The target was the bacterial Holliday junction DNA helicase RuvB: MDQKILRIIVEIYGGGPVGIEAIAATLSEQKDTLEDVYEPYLIQEGFLLRTPRGRMVTELAYKHLGIPVNTKNKNGKCGDLF

The starting antibody Fv, numbered sequentially along each chain, was: VH: DVQLQESGPSLVKPSQTLSLTCSVTGDDDDFGRWSWIRKFPGNRLEYMGYVNWLGVTKYNPSLKSRISITRDTSKNQYYLDLNSVTTEDTATYYCANNNFEYWGQGTLVTVSA VL: DIVLTQSPATLSVTPGNSVSLSCRASQSVLPPVHWYQQKSHESPRLLIKAVNLLASGIPSRFSGSGSGTDFTLSINSVETEDFGMYFCQQLSPGHNTFGGGTKLEIK

Predicted complex (target, then binder):
Amino acid sequence: MDQKILRIIVEIYGGGPVGIEAIAATLSEQKDTLEDVYEPYLIQEGFLLRTPRGRMVTELAYKHLGIPVNTKNKNGKCGDLF
Amino acid sequence: DVQLQESGPSLVKPSQTLSLTCSVTGDDDDFGRWSWIRKFPGNRLEYMGYVNWLGVTKYNPSLKSRISITRDTSKNQYYLDLNSVTTEDTATYYCANNNFEYWGQGTLVTVSA
Amino acid sequence: DIVLTQSPATLSVTPGNSVSLSCRASQSVLPPVHWYQQKSHESPRLLIKAVNLLASGIPSRFSGSGSGTDFTLSINSVETEDFGMYFCQQLSPGHNTFGGGTKLEIK
């Protein structure tokens, strides 16, 4: 389940942000199960963030899934938001 | 209260590169992903691709050899480059963010000799 | 490629009646099917996300359902403001595509 949650967010929702209700619907799971059973571990391990706009995966989650990350932009800047 | 606005040329010649900018305002939180979508004459919509806050991109396979989506987070701007355009690329181009709740107004780009 | 076929292409309805718009996928898709309304000279407006979740600010007369290959947008008691184009979108990995649209018009 843990890896499945991360893959859904990455592959369907582009890494987030995505609401917990949409994740639950995609997985055919209860919202409370995701929030109470699975999310605490993913947040503790640094794979998942809760934000005002919803859930987002981290660069560590991409590495954990074996998905390369390209952070350069048009001007060669690493693409961090502040 | 997020606002998106597309800008760029309204006319591009065949074989050139179409370059558009999406400017985002009214948002305190830069975490997200930004998508480009176009609408052809005749009301057909096509998803083009996205870039997210980590710089990860994903492109429509039909465009993958011609498309580049990039960003400048210091300016809160997101860019579309579409190479080697033809008249079939004439469309209204939209940017949208996150799960498509916010869209720009769209900009018509005509590809004509 | 996943093709979304929307039917009917045009639907004429008297305000106050209820309607259902069909979106059929060429192969089974995961639940994240979205529905949009687009009126003339406007940008698309998200109505329904993830098959059946109402988007923010959308009236409860809109609802979505379906799974696999068959998805439906329902509008209870159509109002005059509801006329316009309706699109479905699916977000299966690597195959983000839109349907061809259904025009909802006054009868």
């Amino acid at each position: 389940m843990d890896q499945k949650i991360l893959r859904i967010i990455v592959e369907i929702y582009g890494g987030g942000p995505v609401g917990i209700e949409a994740i639950a619907a995609t997985l055919s799971e209860q919202k409370d199960t995701l929030e109470d059973v699975y999310e605490p571990y993913l947040i503790q391990e640094g794979f998942l963030l809760r934000t005002p706009r919803g859930r987002m995966v981290t660069e560590l989650a991409y590495k954990h899934l074996g998905i390369p990350v390209n952070t350069k932009n048009k001007n060669g800047k690493c693409g961090d938001l502040f | 209260d997020v606002q998106l606005q597309e800008s760029g040329p309204s006319l591009v010649k065949p074989s050139q590169t179409l370059s558009l900018t999406c400017s985002v305002t009214g948002d305190d939180d830069d975490f997200g992903r930004w998508s480009w979508i176009r609408k052809f004459p005749g009301n057909r919509l096509e998803y083009m691709g996205y870039v997210n806050w980590l710089g990860v991109t994903k492109y429509n396979p039909s465009l993958k050899s011609r498309i580049s989506i990039t960003r400048d987070t210091s300016k809160n701007q997101y860019y579309l480059d579409l190479n080697s355009v033809t008249t079939e690329d004439t469309a209204t181009y939209y940017c949208a963010n996150n799960n498509f709740e916010y869209w720009g107004q769209g900009t018509l780009v005509t590809v004509s000799a | 490629d996943i093709v979304l076929t929307q039917s009917p292409a045009t639907l004429s309805v008297t305000p106050g009646n209820s309607v259902s718009l069909s979106c059929r996928a060429s192969q089974s898709v995961l639940p994240p099917v979205h529905w949009y309304q687009q009126k003339s000279h406007e940008s698309p407006r998200l109505l329904i996300k993830a098959v059946n979740l109402l988007a923010s600010g959308i009236p409860s007369r809109f609802s979505g359902s379906g799974s696999g290959t068959d998805f439906t947008l329902s509008i209870n008691s159509v109002e005059t403001e509801d006329f316009g184009m309706y699109f479905c979108q699916q977000l299966s990995p690597g195959h983000n595509t839109f349907g061809g649209g259904t025009k909802l018009e006054i009868k």

All structures were predicted, and every binding outcome was computed from their interfaces rather than measured.

## Mutant 1: VH p.Phe31Glu

Between the parent and the p.Phe31Glu mutant, neither was the better predicted binder. In CDR-H1, VH Phe31 had packed on target Met56 and made a backbone hydrogen bond to target Arg53. Glutamate kept only the Met56 contact, the pose shifted, and VH Asp27 lost its salt bridge to Arg53. These links seemed dispensable, and the parent stayed.

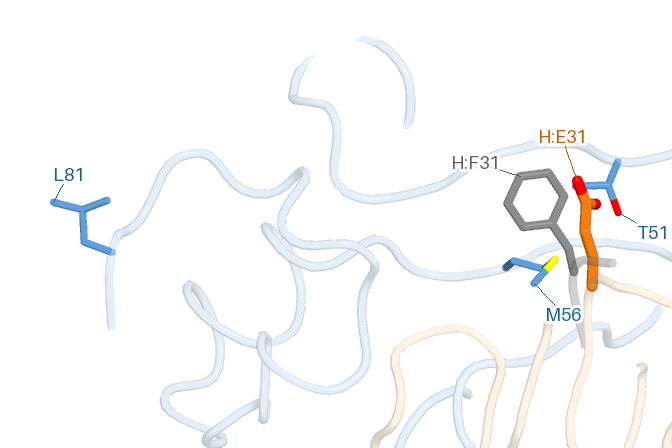
VH p.Phe31Glu near target Thr51, Met56 and Leu81, with the old side chain gray, the new one orange and target residues blue. These views use one predicted model apiece and draw its polar contacts as dashes; the text counts only contacts that most of the models share.

## Mutant 2: VH p.Leu54Thr

With p.Leu54Thr, predicted binding deteriorated, and the edit was dropped. VH Leu54, in CDR-H2, had rested against target Glu59, Tyr62 and Val69. The mutant could not be placed reliably, but a shorter, more polar threonine would plausibly cover that patch less well.

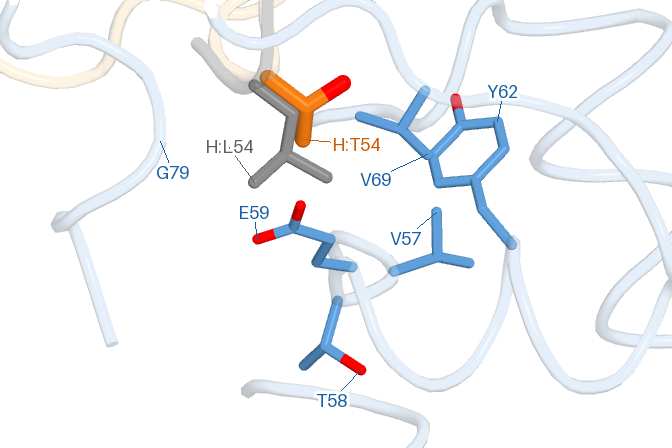
VH p.Leu54Thr with target Glu59, Tyr62 and Val69.

## Mutant 3: VH p.Arg33Ile

When the binder took on p.Arg33Ile, its modelled engagement was preserved. VH Arg33, in CDR-H1, had hydrogen-bonded to the backbone of target Tyr13 and lain against Tyr13 and Gly14. Isoleucine settled on target Gly14 and Gly16, suggesting that this glycine-rich loop did not require a positive charge here. The parent was kept.

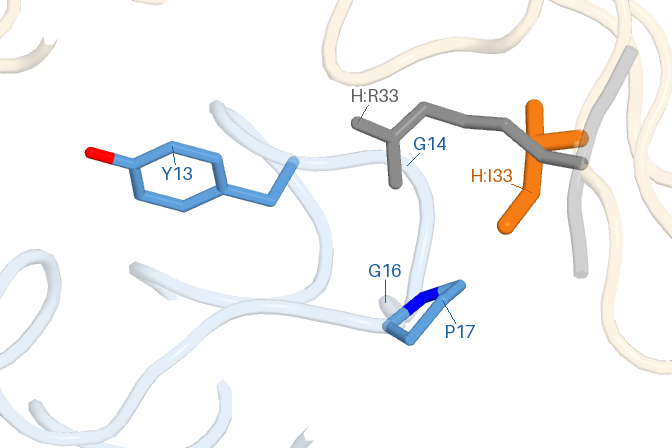
VH p.Arg33Ile beside target Tyr13, Gly14 and Gly16.

## Mutant 4: VH p.Leu54Phe

The predicted effect of p.Leu54Phe on binding was neutral. Phenylalanine retained leucine's contacts with target Glu59, Tyr62 and Val69, reached Thr58, and added a backbone-to-backbone hydrogen bond with target Asn70. The pose also moved, breaking the salt bridge from VH Asp27 to target Arg53. The site apparently accepted another large hydrophobe without rewarding it, so leucine remained.

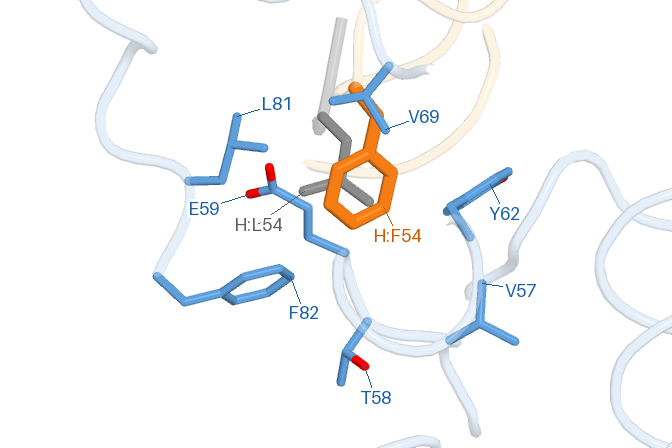
VH p.Leu54Phe among target Thr58, Glu59, Tyr62 and Val69.

## Mutant 5: VH p.Asp27Tyr and p.Leu54Arg

Of the parent and this double mutant, the parent was by far the better predicted binder and was retained. No dependable pose emerged. Tyrosine could not replace VH Asp27's salt bridge to target Arg53, and arginine put a charge where VH Leu54 had met target Tyr62 and Val69. Earlier mutants had lost that bridge harmlessly, which cast suspicion on the arginine, but neither edit was tested alone.

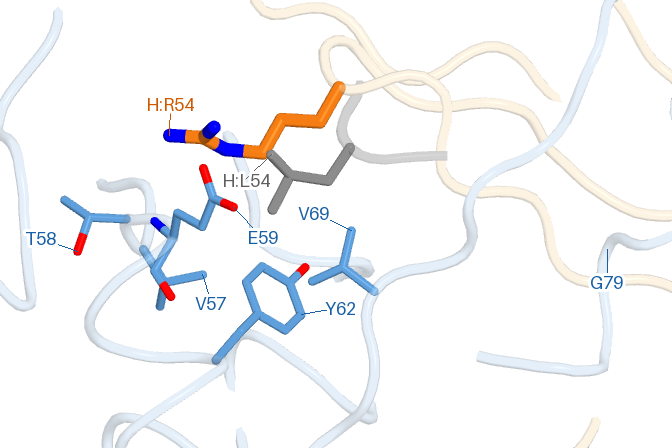
VH p.Leu54Arg near target Glu59, Tyr62 and Val69.

## Mutant 6: VH p.Gly32Asn and p.Arg33Ser

With these CDR-H1 edits, computed binding persisted essentially unchanged. VH Asn32, like the glycine before it, only grazed target Gly16 and Pro17. VH Ser33 gave up arginine's hold on target Tyr13 but hydrogen-bonded to the Gly14 backbone. Elsewhere, VH Asn98 bonded to the backbone of target Gly16, and VL Leu91 met target Ile12. The exchange seemed to balance out, and neither edit was kept.

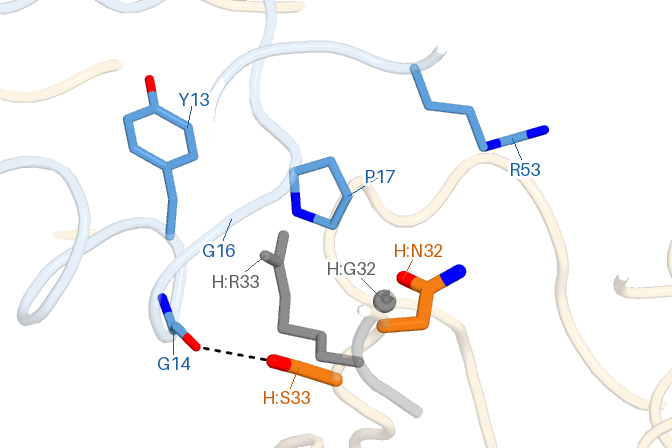
VH p.Gly32Asn and p.Arg33Ser alongside target Tyr13, Gly14, Gly16 and Pro17.

## Mutant 7: VH p.Trp34Val

After p.Trp34Val, engagement with the target was predicted to hold steady. Neither tryptophan nor valine at this CDR-H1 position touched the target consistently, which probably explained why so large a change in size mattered so little. The parent stayed.

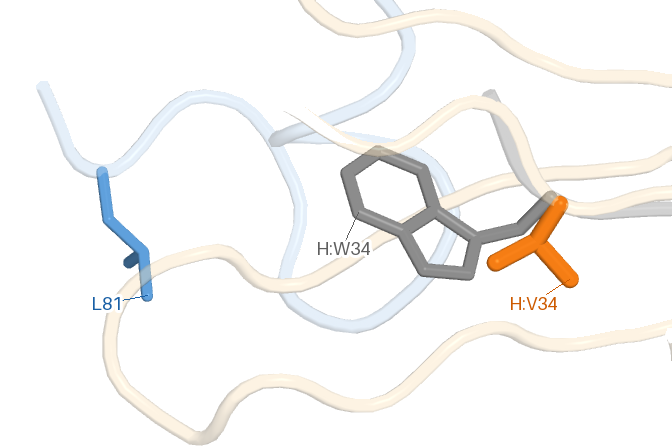
VH p.Trp34Val, shown with target Leu81.

## Mutant 8: VH p.Gly55Ala and p.Lys58Asn

The computed verdict on this CDR-H2 pair was neutral, and it was not carried forward. VH Gly55 had skimmed target Asn70, and alanine skimmed Lys72 as well. VH Lys58 had faintly touched target Glu11, whereas asparagine found no lasting partner. The pose shifted, but both positions appeared peripheral.

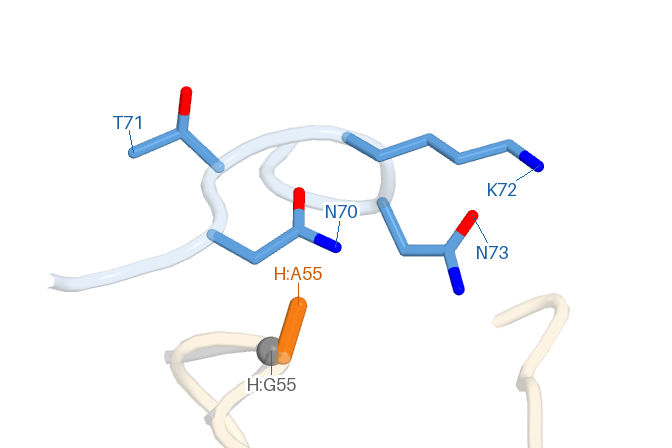
VH p.Gly55Ala near target Asn70 and Lys72.

## Mutant 9: VH p.Asp27Glu

Neither the parent nor the p.Asp27Glu mutant came out ahead in predicted binding. Glutamate carries the same charge on a slightly longer arm, and it reproduced the salt bridge from CDR-H1 to target Arg53. Aspartate remained.

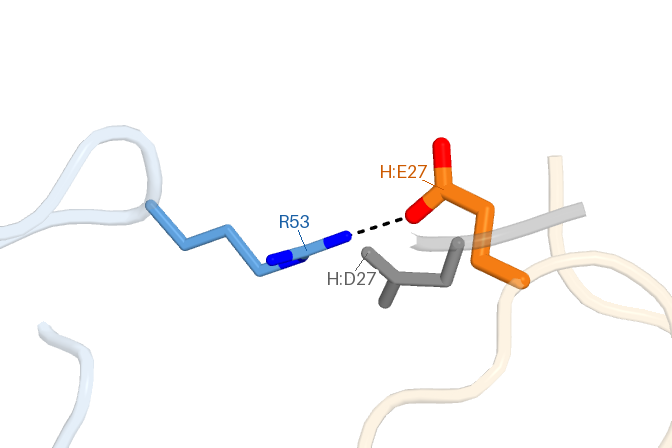
VH p.Asp27Glu with target Arg53.

## Mutant 10: VH p.Phe31Tyr

For the p.Phe31Tyr mutant, modelled binding stayed about the same. Tyrosine still leaned on target Met56 and also reached Phe82, a natural partner for a ring. However, this position's backbone hydrogen bond to target Arg53 disappeared, as did VH Asp27's salt bridge. The edit was set aside.

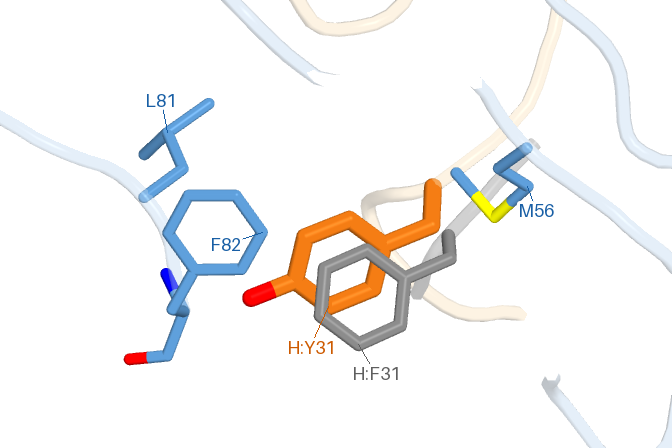
VH p.Phe31Tyr near target Met56, Leu81 and Phe82.

## Mutant 11: VH p.Asn52Lys

Once the binder carried p.Asn52Lys, its predicted engagement was severely impaired. VH Asn52, in CDR-H2, had hydrogen-bonded to target Tyr62 and the backbone of target Gly14. The mutant yielded no trustworthy pose. A compact amide can both donate and accept hydrogen bonds, and a long, charged lysine probably could not fit the same role. Asparagine stayed.

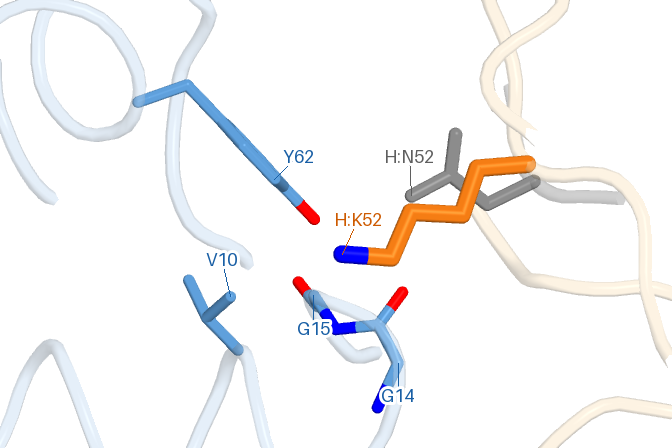
VH p.Asn52Lys, laid onto the parent's pose, with target Gly14, Gly15 and Tyr62.

## Mutant 12: VH p.Trp53Phe and p.Asn99Gln

The predicted effect of this pair on binding was favorable, and the mutant became the new parent. In CDR-H2, VH Trp53 had packed on target Met56 and Leu81, while the smaller phenylalanine nestled against Gly15, Met56 and Phe82. In CDR-H3, VH Asn99 had made no stable contact, but the longer glutamine hydrogen-bonded to the backbone of target Pro17. VL Leu30 also came to rest on target Ile12. A better-fitting ring or a farther-reaching amide could have helped, though their contributions were never separated.

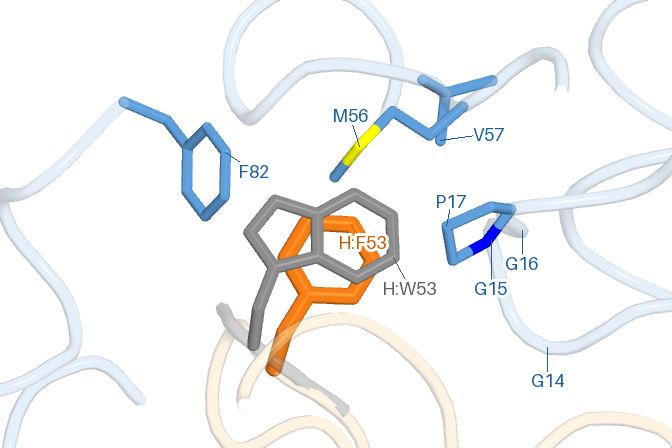
VH p.Trp53Phe among target Gly15, Met56 and Phe82.

## Mutant 13: VL p.Pro31Gly

Against the p.Pro31Gly mutant, the parent was the better predicted binder and was kept. VL Pro31, in CDR-L1, had sat on Ala25 and Thr26 in a target helix, whereas glycine merely brushed target Ile12. As the pose shifted, VL Leu30 left Ile12 and VL Pro32 left Thr26. Proline probably supplied both a packing surface and stiffness that positioned its neighbors.

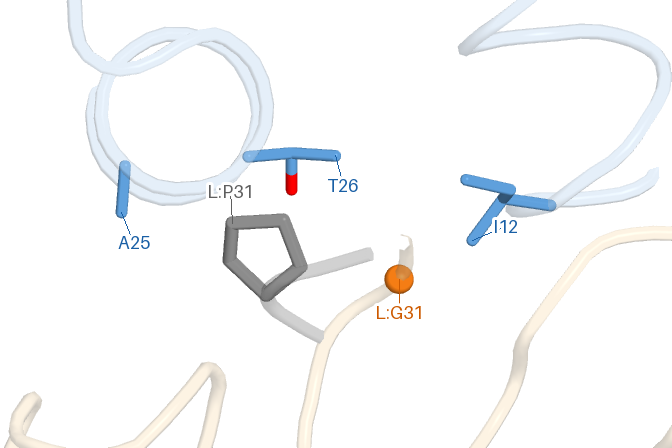
VL p.Pro31Gly near target Ile12, Ala25 and Thr26.

## Mutant 14: VL p.Leu30Glu

With p.Leu30Glu, computed binding weakened, so leucine stayed. VL Leu30 had packed on target Ile12, but glutamate made only a glancing contact with target Thr26. VL Pro31 lost its packing on Thr26, and VH Phe53 parted from target Phe82. A carboxylate likely suited the greasy surface around Ile12 poorly.

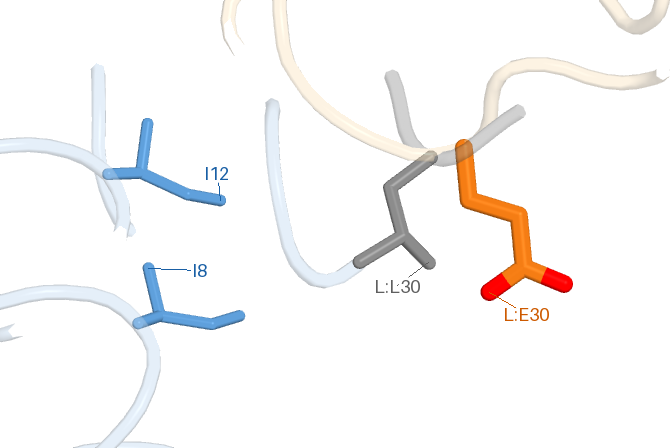
VL p.Leu30Glu with target Ile8 and Ile12.

## Mutant 15: VH p.Phe31Glu

When the current parent took on p.Phe31Glu, its modelled engagement was preserved, as in mutant 1. Here VH Phe31 had packed on target Pro17, Met56 and Phe82, while glutamate scarcely reached Arg53. The pose moved, separating VH Asp29 from its salt-bridge partner, target Arg53, VH Phe53 from target Phe82, and VL Leu30 from target Ile12. The contacts did not explain why this cost so little. The parent stayed.

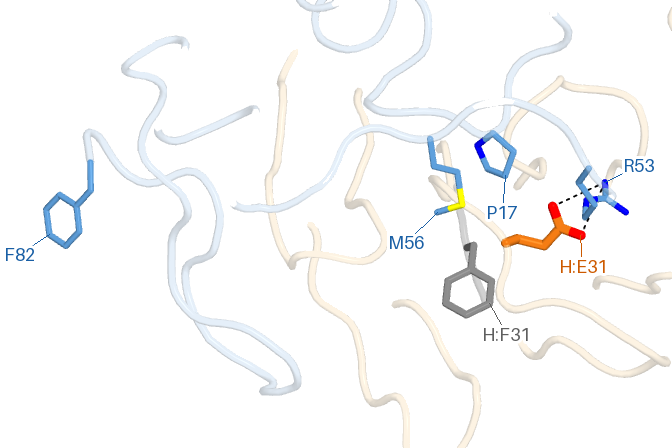
VH p.Phe31Glu near target Pro17, Arg53, Met56 and Phe82.

## Mutant 16: VL p.Pro32Ala

For p.Pro32Ala, the computed effect on binding was favorable, and this mutant became the parent. VL Pro32 had packed on target Ile12 and Thr26, while alanine only lightly touched these and Tyr13. The gains lay elsewhere: VH Gln99 packed on target Tyr13 and hydrogen-bonded to its backbone, and VL Leu91 met target Ile12. Removing the proline ring may have let the CDR3 loops settle closer.

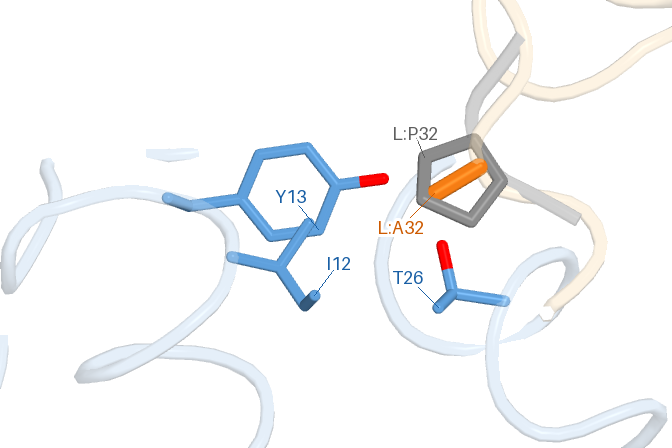
VL p.Pro32Ala beside target Ile12, Tyr13 and Thr26.

## Mutant 17: VL p.Leu53His and p.Leu91Trp

Of the parent and this double mutant, the parent was predicted to bind better and was retained. In CDR-L2, VL Leu53 had covered target Glu21 and Ala22, but histidine kept only Glu21. In CDR-L3, tryptophan packed on target Ile12 as VL Leu91 had, yet VH Gln99 lost its packing and hydrogen bond with target Tyr13. The bulky indole may have crowded the glutamine, although either edit could have caused the decline.

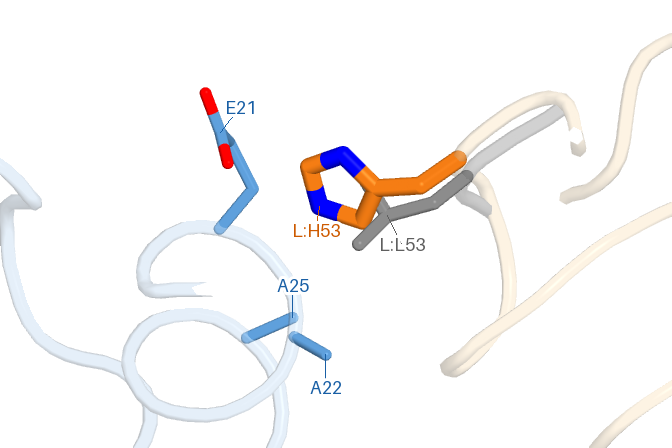
VL p.Leu53His near target Glu21, Ala22 and Ala25.

## Mutant 18: VH p.Asp28Ser

With p.Asp28Ser, predicted binding remained about level. In CDR-H1, VH Asp28 had had no regular partner, and serine just grazed target Lys77. VH Asp30 gained packing and a salt bridge with target Arg53, and VL Leu30 reached target Thr26. Once again, changes around Arg53 seemed to count for little, and the edit was not kept.

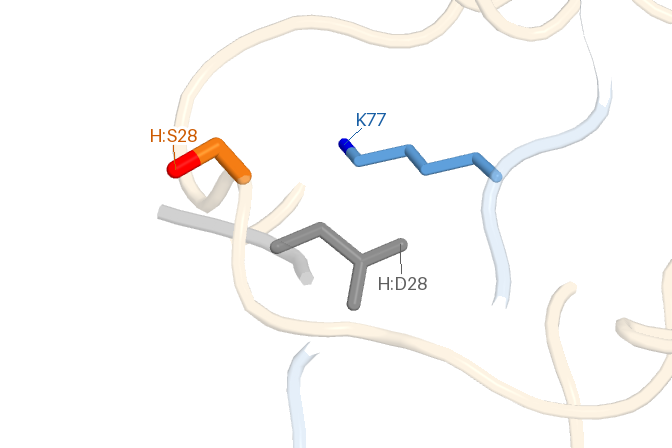
VH p.Asp28Ser near target Lys77, with the parent laid onto the new pose.

## What the predictions favored

The best design was mutant 16, carrying VH p.Trp53Phe, VH p.Asn99Gln and VL p.Pro32Ala. It was predicted to bind far better than the starting antibody, with moderate confidence in its modelled interface.

Its sequence was: VH: DVQLQESGPSLVKPSQTLSLTCSVTGDDDDFGRWSWIRKFPGNRLEYMGYVNFLGVTKYNPSLKSRISITRDTSKNQYYLDLNSVTTEDTATYYCANNQFEYWGQGTLVTVSA VL: DIVLTQSPATLSVTPGNSVSLSCRASQSVLPAVHWYQQKSHESPRLLIKAVNLLASGIPSRFSGSGSGTDFTLSINSVETEDFGMYFCQQLSPGHNTFGGGTKLEIK

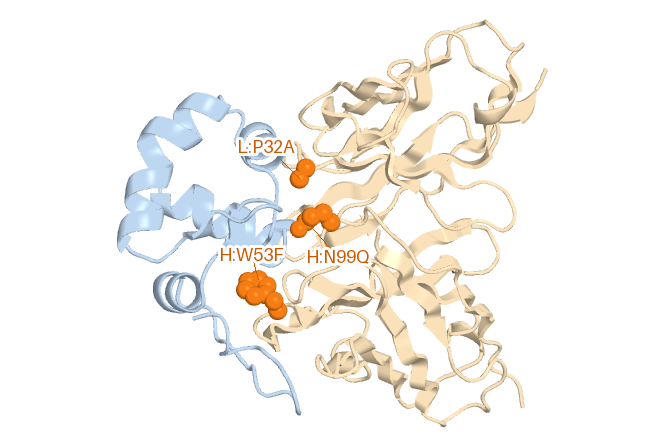
The final complex, with the target pale blue, the binder pale orange and the side chains that differ from the start shown as orange spheres.

The predictions favored neutral amides along the target's loop from Tyr13 to Pro17, where glycines leave the backbone accessible. VH Asn52 bonded to target Gly14 and Tyr62, VH Asn98 to Pro17, and VH Gln99 to Tyr13 and Pro17. Beside them, the models favored a large hydrophobe, leucine or phenylalanine, at VH 54 against target Glu59 and Tyr62. VH Phe53 fitted against target Met56 and Phe82, though its benefit was seen only together with Gln99.

On the VL side, the preference was for nonpolar packing: Leu30 and Leu91 on target Ile12, Pro31 on Thr26, and Leu53 on Glu21 and Ala22, with alanine rather than proline at VL 32. VH 31 and 33 tolerated varied chemistry, and salt bridges to target Arg53 came and went with little predicted effect.

The edits to avoid, by these predictions, were lysine at VH 52, threonine at VH 54, glutamate at VL 30 and glycine at VL 31, along with the pairings of VH Tyr27 with Arg54 and VL His53 with Trp91.